User: The target is an archaeal DNA-directed RNA polymerase subunit H: MSKKTTDETLTHELIPPHVVLSAEQKAKVLEKYRATETQFPKILATDPALRGLDAKAGDLIQIKRKDFTGEYHYYRMVARDD

The starting binder is a nanobody: QVQLQESGGGLVQAGGSLRLSCAASGNTLSLFNMGWYRQAPGKEREFVAAILPDGSTKYADSVKGRFTISRDNAKNTVYLQMNSLKPEDTAVYYCASRDYDYWGQGTQVTVSS

Modelled complex:
């Protein structure tokens, strides 16, 4: 079930910062969470949130969220072709 | 694409305890801000508890001191320990990652007076 609320409306108006991680930073995130590239939720390279960042397939995107639960980072992997 | 499955709901007397579990498949929960939300009949879904990637926790005021959220990374599972249950805690409880819009199907908790 997918539901949008008043919280999401405010978030929609303020796109959270997206940062393309370096290869070294990506490797550290994968190691920290004992994760493989396929275990991350995906984002298309053409997503408006990535405009101007020159993100490429296989890049790990770090997203900063600030909401009622606190401040934290979450991640999406730029989708590979096919 | 993460699949979330809640379990552990049921009928319990006021003052009693239940432990809810949320098992994930597909992705590692330890990198997510994971939360529990609940919806009573005729009411809007409300926030209950969250555990952030760094392990810090947040609770709704109505459950603070009675509920504890935790995560077991080896089992890829998030828990909600519910103590001192009250009839007003009666609801369907959902496990979710709001940042990715992943939601479980929910588990019913009914607290009798």
């Amino acid at each position: 079930m997918s539901k949008k609320t008043t919280d999401e409306t405010l978030t929609h108006e303020l796109i959270p910062p997206h940062v393309v991680l370096s290869a070294e930073q990506k490797a550290k995130v994968l190691e920290k969470y004992r994760a493989t590239e396929t275990q991350f939720p995906k984002i298309l390279a053409t997503d408006p949130a990535l405009r101007g960042l020159d993100a490429k397939a296989g890049d790990l995107i770090q997203i900063k969220r600030k909401d009622f639960t606190g401040e934290y980072h979450y991640y999406r992997m730029v989708a590979r072709d096919d | 694409q993460v699949q979330l499955q809640e379990s552990g709901g049921g009928l319990v007397q006021a003052g009693g305890s239940l432990r809810l579990s949320c098992a994930a498949s597909g992705n590692t929960l330890s990198l997510f801000n994971m939360g529990w939300y609940r919806q009573a009949p005729g009411k809007e879904r409300e926030f209950v508890a969250a555990i952030l990637p760094d392990g810090s926790t947040k609770y709704a005021d109505s459950v603070k001191g009675r509920f504890t959220i935790s995560r077991d990374n080896a089992k890829n599972t998030v828990y909600l320990q519910m103590n001192s249950l009250k009839p007003e805690d009666t609801a369907v409880y959902y496990c979710a990652s709001r940042d990715y819009d992943y939601w479980g199907q929910g588990t019913q908790v009914t607290v009798s007076s």

Where do they meet?

Advisor: In the model, the binder's CDR1 lies against target Tyr33, Gln39, Phe40 and Pro41. CDR3 reaches the strands bearing Arg65 and Tyr72 to Arg76, while CDR2 and the framework cover the loop at Phe68 and Thr69. Numbering is sequential along each chain, not by an antibody scheme. All structures and outcomes here are computed, and none is confirmed by experiment.

User: What does p.Tyr100Phe do in the binder's CDR3?

Advisor: Predicted binding is reduced. Tyr100 rests against target Pro41, Tyr74, Tyr75 and Arg76 and hydrogen bonds to the Tyr75 backbone. Phenylalanine keeps the ring but lacks the hydroxyl, and the design has no reliable pose, suggesting that this bond helps position the loop.

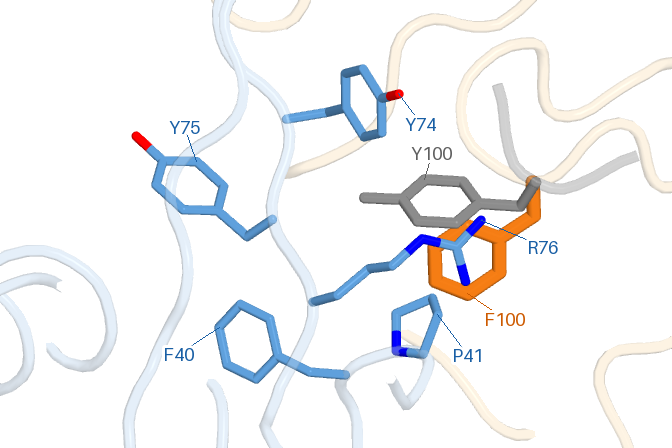
p.Tyr100Phe overlaid on the earlier pose near target Pro41 and Tyr75, with the old side chain gray, the new one orange and target residues blue. The close-ups each come from a single predicted structure, whose polar contacts are dashed; a bond that most other predictions lack is treated as absent in the text.

User: And p.Arg98Phe, in the same loop?

Advisor: It underperforms in silico by a wide margin. Arg98 lies against target Phe68. With phenylalanine there, the binder cannot be placed with confidence, so the cause is unclear.

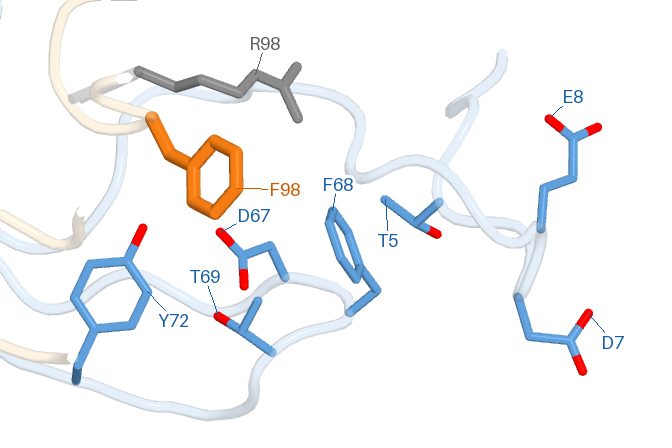
p.Arg98Phe beside target Asp67, Phe68 and Thr69.

User: What about p.Asn27Gln in CDR1?

Advisor: The predicted effect is negative. Asn27 hydrogen bonds to the backbone of target Gln39, whereas the longer glutamine only leans on that residue. Binder Arg98 gains a salt bridge to target Asp67, but the shorter amide's reach seems to matter more.

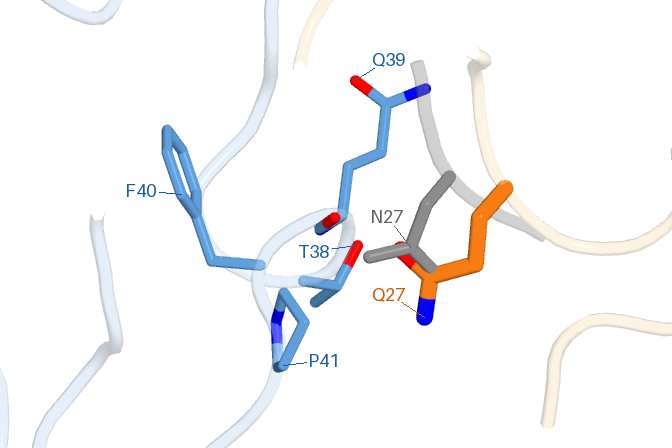
p.Asn27Gln beside target Gln39 and Phe40.

User: How does p.Ser30Lys fare?

Advisor: The modelled interface improves, making this the best design so far. Ser30 in CDR1 only grazes target Tyr33, while lysine is long enough to hydrogen bond to the Arg34 backbone. Binder Leu31 also gains contact with target Ala35 and Gln39, and binder Tyr37 with target Phe68. The new bond may help seat CDR1.

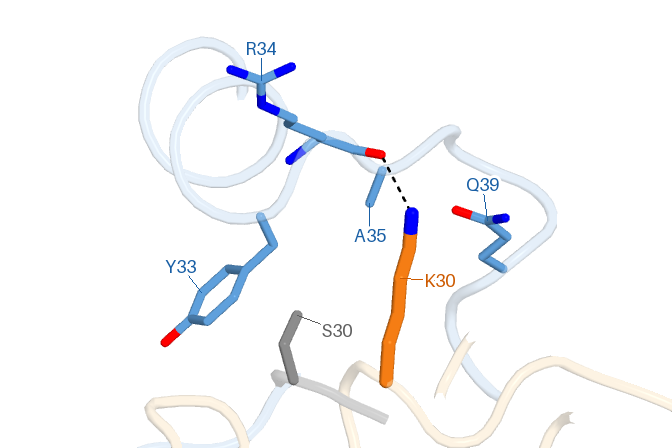
p.Ser30Lys near target Tyr33, Arg34 and Ala35.

User: With Lys30 kept, what does p.Asn33Pro do?

Advisor: It is predicted to be strongly deleterious. Binder Asn33 touches and hydrogen bonds to target Tyr72, and the proline design has no dependable pose. Proline cannot donate a hydrogen bond and restricts the backbone, and either could disturb the end of CDR1.

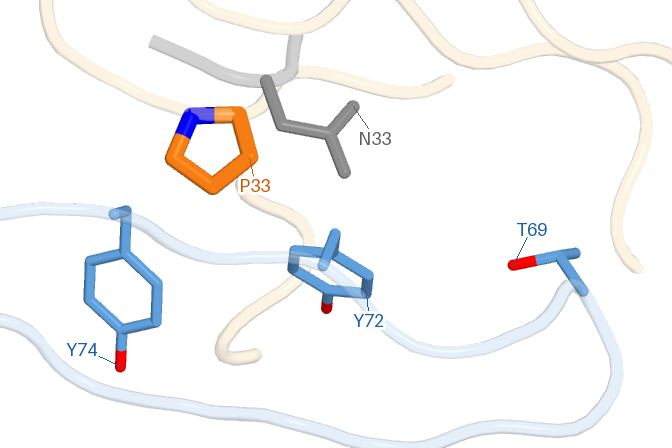
p.Asn33Pro near target Thr69, Tyr72 and Tyr74.

User: And p.Arg98Tyr?

Advisor: Predicted binding is greatly reduced. In the best design so far, Arg98 forms a salt bridge with target Asp67 and contacts Phe68, whereas tyrosine merely brushes Arg65. Binder Asn33 also loses its bond to target Tyr72. In this setting, the ring apparently finds little to replace what arginine supplies.

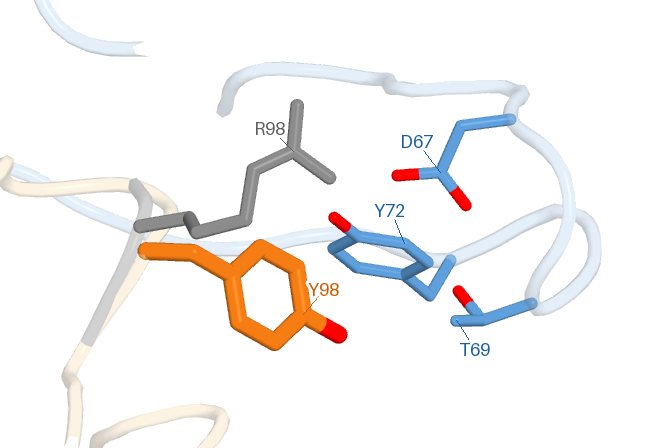
p.Arg98Tyr near target Asp67 and Tyr72, with the earlier binder overlaid on the new pose.

User: What happens next door with p.Asp99Tyr?

Advisor: The modelled interface deteriorates sharply. Asp99 forms a salt bridge with target Arg65, hydrogen bonds to Tyr72 and sits against Tyr72 and Tyr74. Tyrosine yields no trustworthy pose, probably because a bulky, neutral ring cannot stand in for a compact carboxylate.

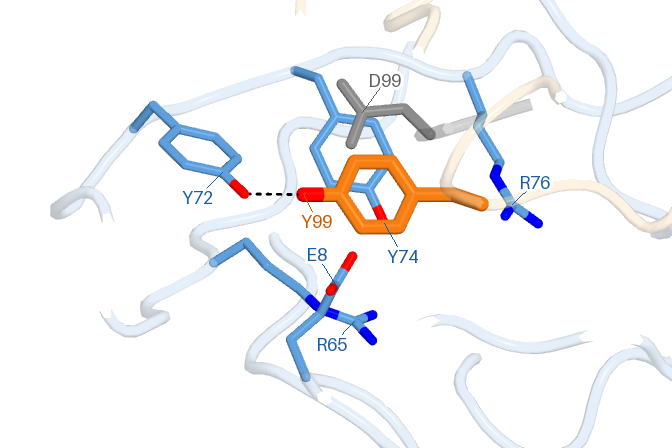
p.Asp99Tyr among target Arg65, Tyr72 and Tyr74.

User: Back in CDR1, what about p.Leu31Tyr?

Advisor: The predicted effect is strongly negative. Leu31 nestles among target Tyr33, Ala35, Gln39 and Phe40, and with tyrosine the binder's placement becomes uncertain. This largely nonpolar patch may have no room or partner for the hydroxyl.

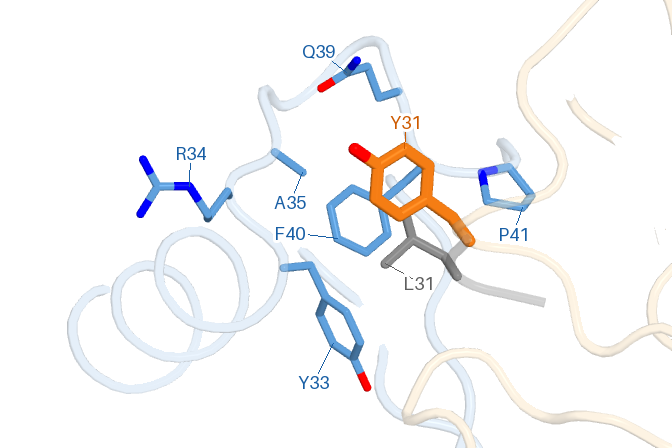
p.Leu31Tyr among target Tyr33, Ala35, Gln39 and Phe40.

User: How does p.Asp99Glu compare with the best design so far?

Advisor: It underperforms in silico. Glutamate still touches target Tyr72 and Tyr74 but loses both the Arg65 salt bridge and the Tyr72 hydrogen bond. Binder Tyr37 and Arg98 also leave target Phe68. The charge is the same, so the extra methylene probably misplaces the carboxylate.

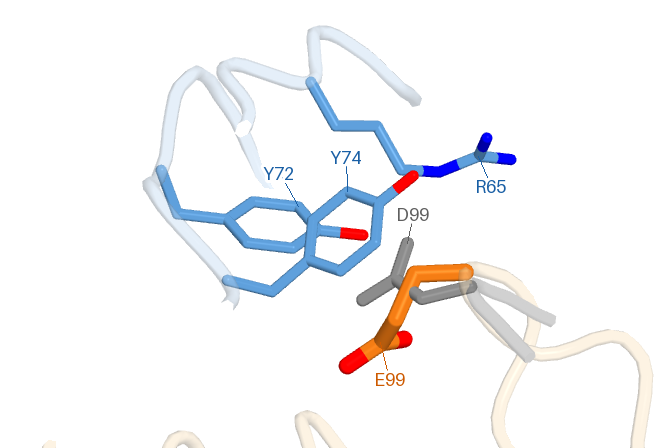
p.Asp99Glu beside target Arg65, Tyr72 and Tyr74.

User: And p.Tyr100Asn?

Advisor: This change is predicted to be deleterious. Asparagine retains contact with target Pro41 but gives up Tyr74, Arg76 and the bond to the Tyr75 backbone, and neighboring CDR3 contacts loosen. Taken with the phenylalanine result, this suggests that the position needs both ring and hydroxyl.

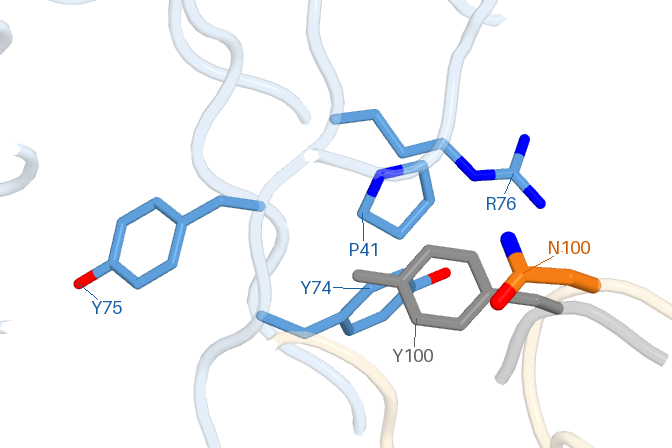
p.Tyr100Asn near target Pro41, Tyr74, Tyr75 and Arg76.

User: What does the combination p.Phe32Tyr/p.Tyr100Lys/p.Tyr102Arg do?

Advisor: Predicted binding falls steeply. Binder Phe32 and Tyr100 both lie against target Pro41, with Tyr102 just grazing it, and the new design has no credible pose. Losing Tyr100 and adding positive charge near target Arg76 could both hurt, but the three effects cannot be separated.

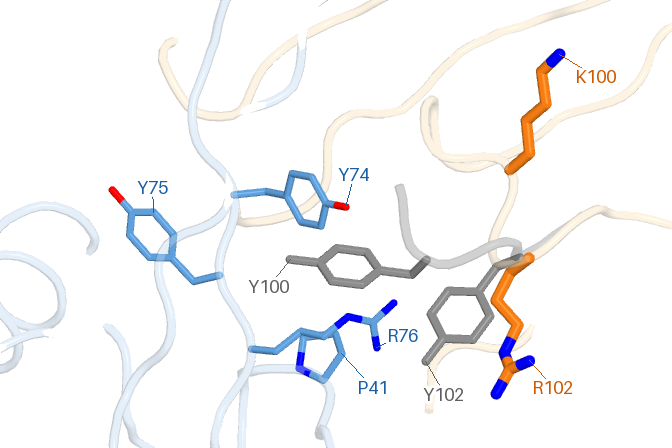
p.Tyr100Lys and p.Tyr102Arg overlaid on the earlier pose near target Pro41 and Arg76.

User: What about p.Leu31Phe?

Advisor: Predicted binding is essentially unchanged, and Leu31 stays. Phenylalanine touches the same target residues: Tyr33, Ala35, Gln39 and Phe40. A ring therefore seems to fit, which points to the hydroxyl as tyrosine's problem here.

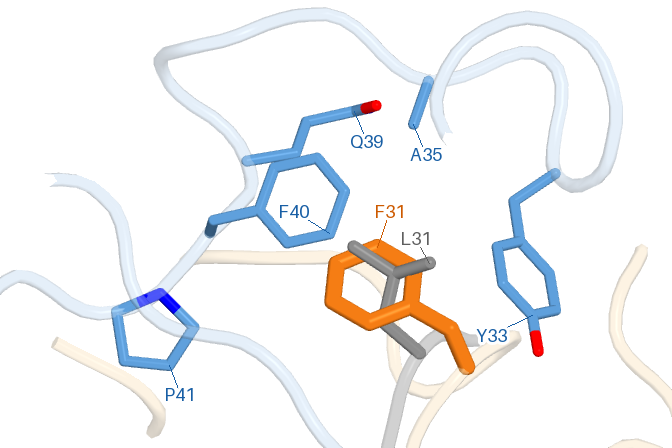
p.Leu31Phe among target Tyr33, Ala35, Gln39 and Phe40.

User: And p.Asn33Phe/p.Lys58Thr/p.Asp99Asn?

Advisor: The design badly underperforms in silico. It replaces the binder's hydrogen-bonding partners for target Tyr72, removes the charge that pairs with Arg65, and shortens Lys58, which lies on Thr69. No convincing pose emerges. Losing Asp99 is a plausible cause, though no single change can be blamed.

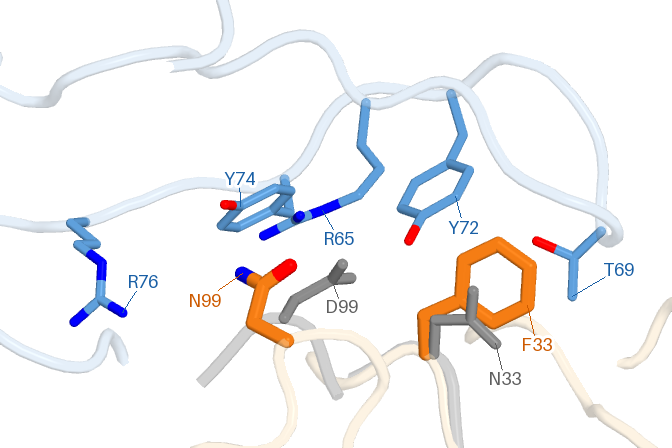
p.Asp99Asn and p.Asn33Phe overlaid on the earlier pose near target Arg65, Tyr72 and Tyr74.

User: How does p.Thr28Ile/p.Phe32Met/p.Leu52Val turn out?

Advisor: The modelled interface deteriorates. Ile28 touches target Gln39 as threonine does, and Val52 gains contact with Tyr72, but Met32 scarcely reaches Pro41. Binder Asn27 loses its bond to the target Gln39 backbone, and Leu31 slips off Ala35 and Gln39. A looser CDR1 may explain the result, although which change causes it is unresolved.

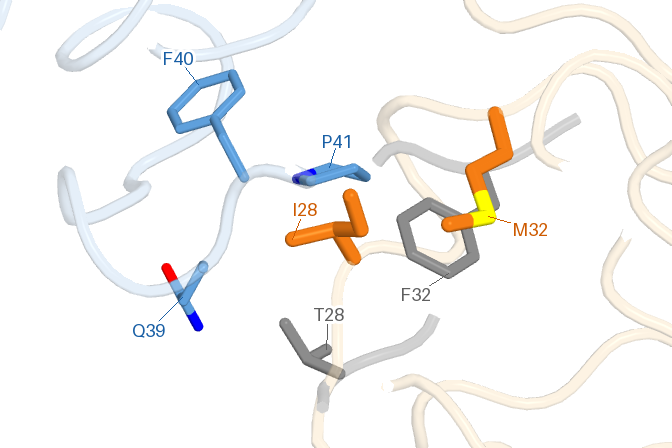
p.Thr28Ile and p.Phe32Met near target Gln39, Phe40 and Pro41.

User: What does p.Pro53Met do in CDR2?

Advisor: It outperforms in silico and becomes the best design so far. Pro53 touches target Tyr33, while methionine reaches Tyr75 as well, its flexible nonpolar chain plausibly suiting both rings. Binder Lys30, Asn33 and Lys58 gain hydrogen bonds to the backbone of target Tyr33, His73 and Thr69, respectively. These gains appear to outweigh the loss of Asn33's bond to target Tyr72 and some packing on Phe68.

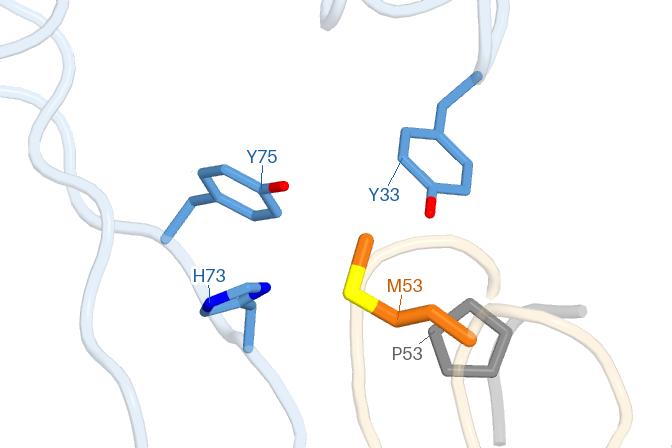
p.Pro53Met near target Tyr33, His73 and Tyr75.

User: With Lys30 and Met53 in place, what about p.Thr28Pro/p.Phe32Leu/p.Arg98Tyr?

Advisor: The predicted effect is positive, and all three changes are kept. Pro28 and Leu32 preserve the contacts with target Gln39 and Pro41, and binder Asn27 shifts its packing from Gln39 to Pro41. In the preceding best design, Arg98 has no salt bridge and sits near the like charge of target Arg65, whereas Tyr98 lies against Arg65 and Lys3. Relief of that repulsion may explain why tyrosine is acceptable now despite its earlier result, but no change can be credited alone.

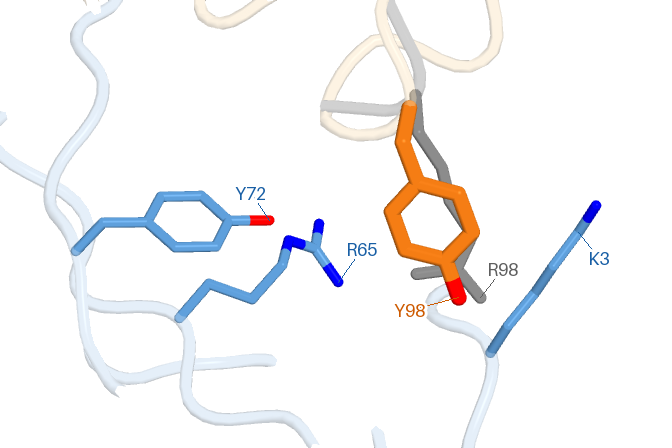
p.Arg98Tyr near target Lys3, Arg65 and Tyr72.

User: And p.Leu52Tyr on that background?

Advisor: Predicted binding is reduced, so Leu52 remains. Tyrosine keeps leucine's contact with target Tyr72 and adds a hydrogen bond to Thr69, so the contacts do not explain the decline.

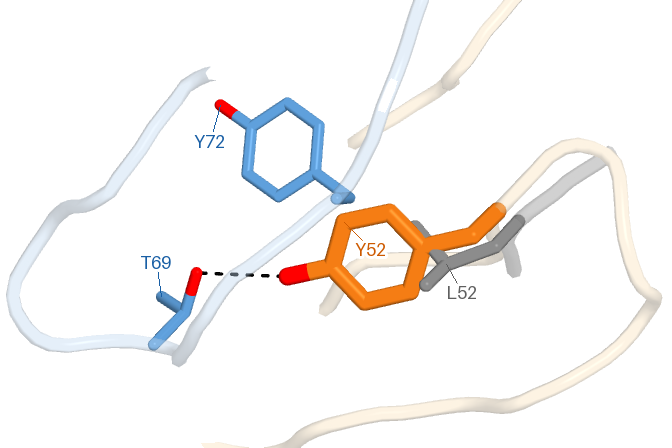
p.Leu52Tyr beside target Thr69 and Tyr72.

User: Which design is best overall, and what does this target want?

Advisor: The best carries p.Thr28Pro/p.Ser30Lys/p.Phe32Leu/p.Pro53Met/p.Arg98Tyr, and its predicted binding is far better than the start's, with a confidently modelled interface: QVQLQESGGGLVQAGGSLRLSCAASGNPLKLLNMGWYRQAPGKEREFVAAILMDGSTKYADSVKGRFTISRDNAKNTVYLQMNSLKPEDTAVYYCASYDYDYWGQGTQVTVSS

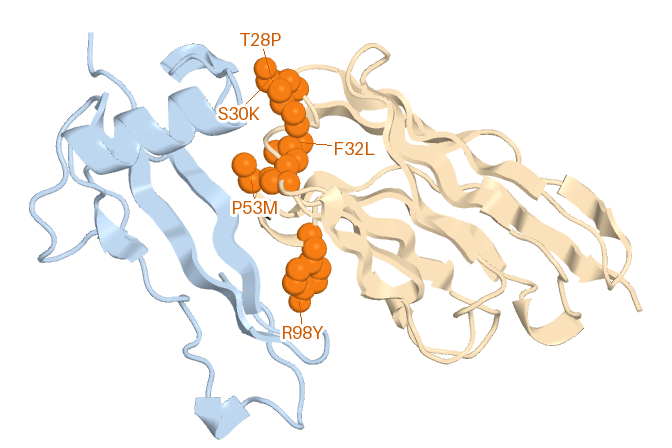
The final complex, with the target pale blue, the binder pale orange and side chains that differ from the start as orange spheres.

In CDR3, the predictions favor a short acid, Asp99, paired with target Arg65 and Tyr72. Beside it they favor Tyr100, with its ring against target Pro41, Tyr74 and Arg76 and its hydroxyl available to the Tyr75 backbone.

In CDR1, they favor polar side chains that reach the target's backbone: Asn27 for Gln39, Lys30 for Tyr33 and Arg34, and Asn33 for His73. Binder position 31 suits leucine or phenylalanine against target Tyr33 and Phe40, and position 32 supplies nonpolar contact with Pro41. In CDR2, Met53 spans target Tyr33 and Tyr75 and Leu52 covers Tyr72, while Lys58 and framework Phe47 meet the loop around Thr69.

The predictions argue against lengthening binder Asn27 or Asp99, replacing Tyr100, and placing proline at 33 or tyrosine at 31 or 52. Position 98 depends on context: an aromatic ring fares poorly as a lone change in the earlier designs, and tyrosine is favored only in the company of Met53, Pro28 and Leu32.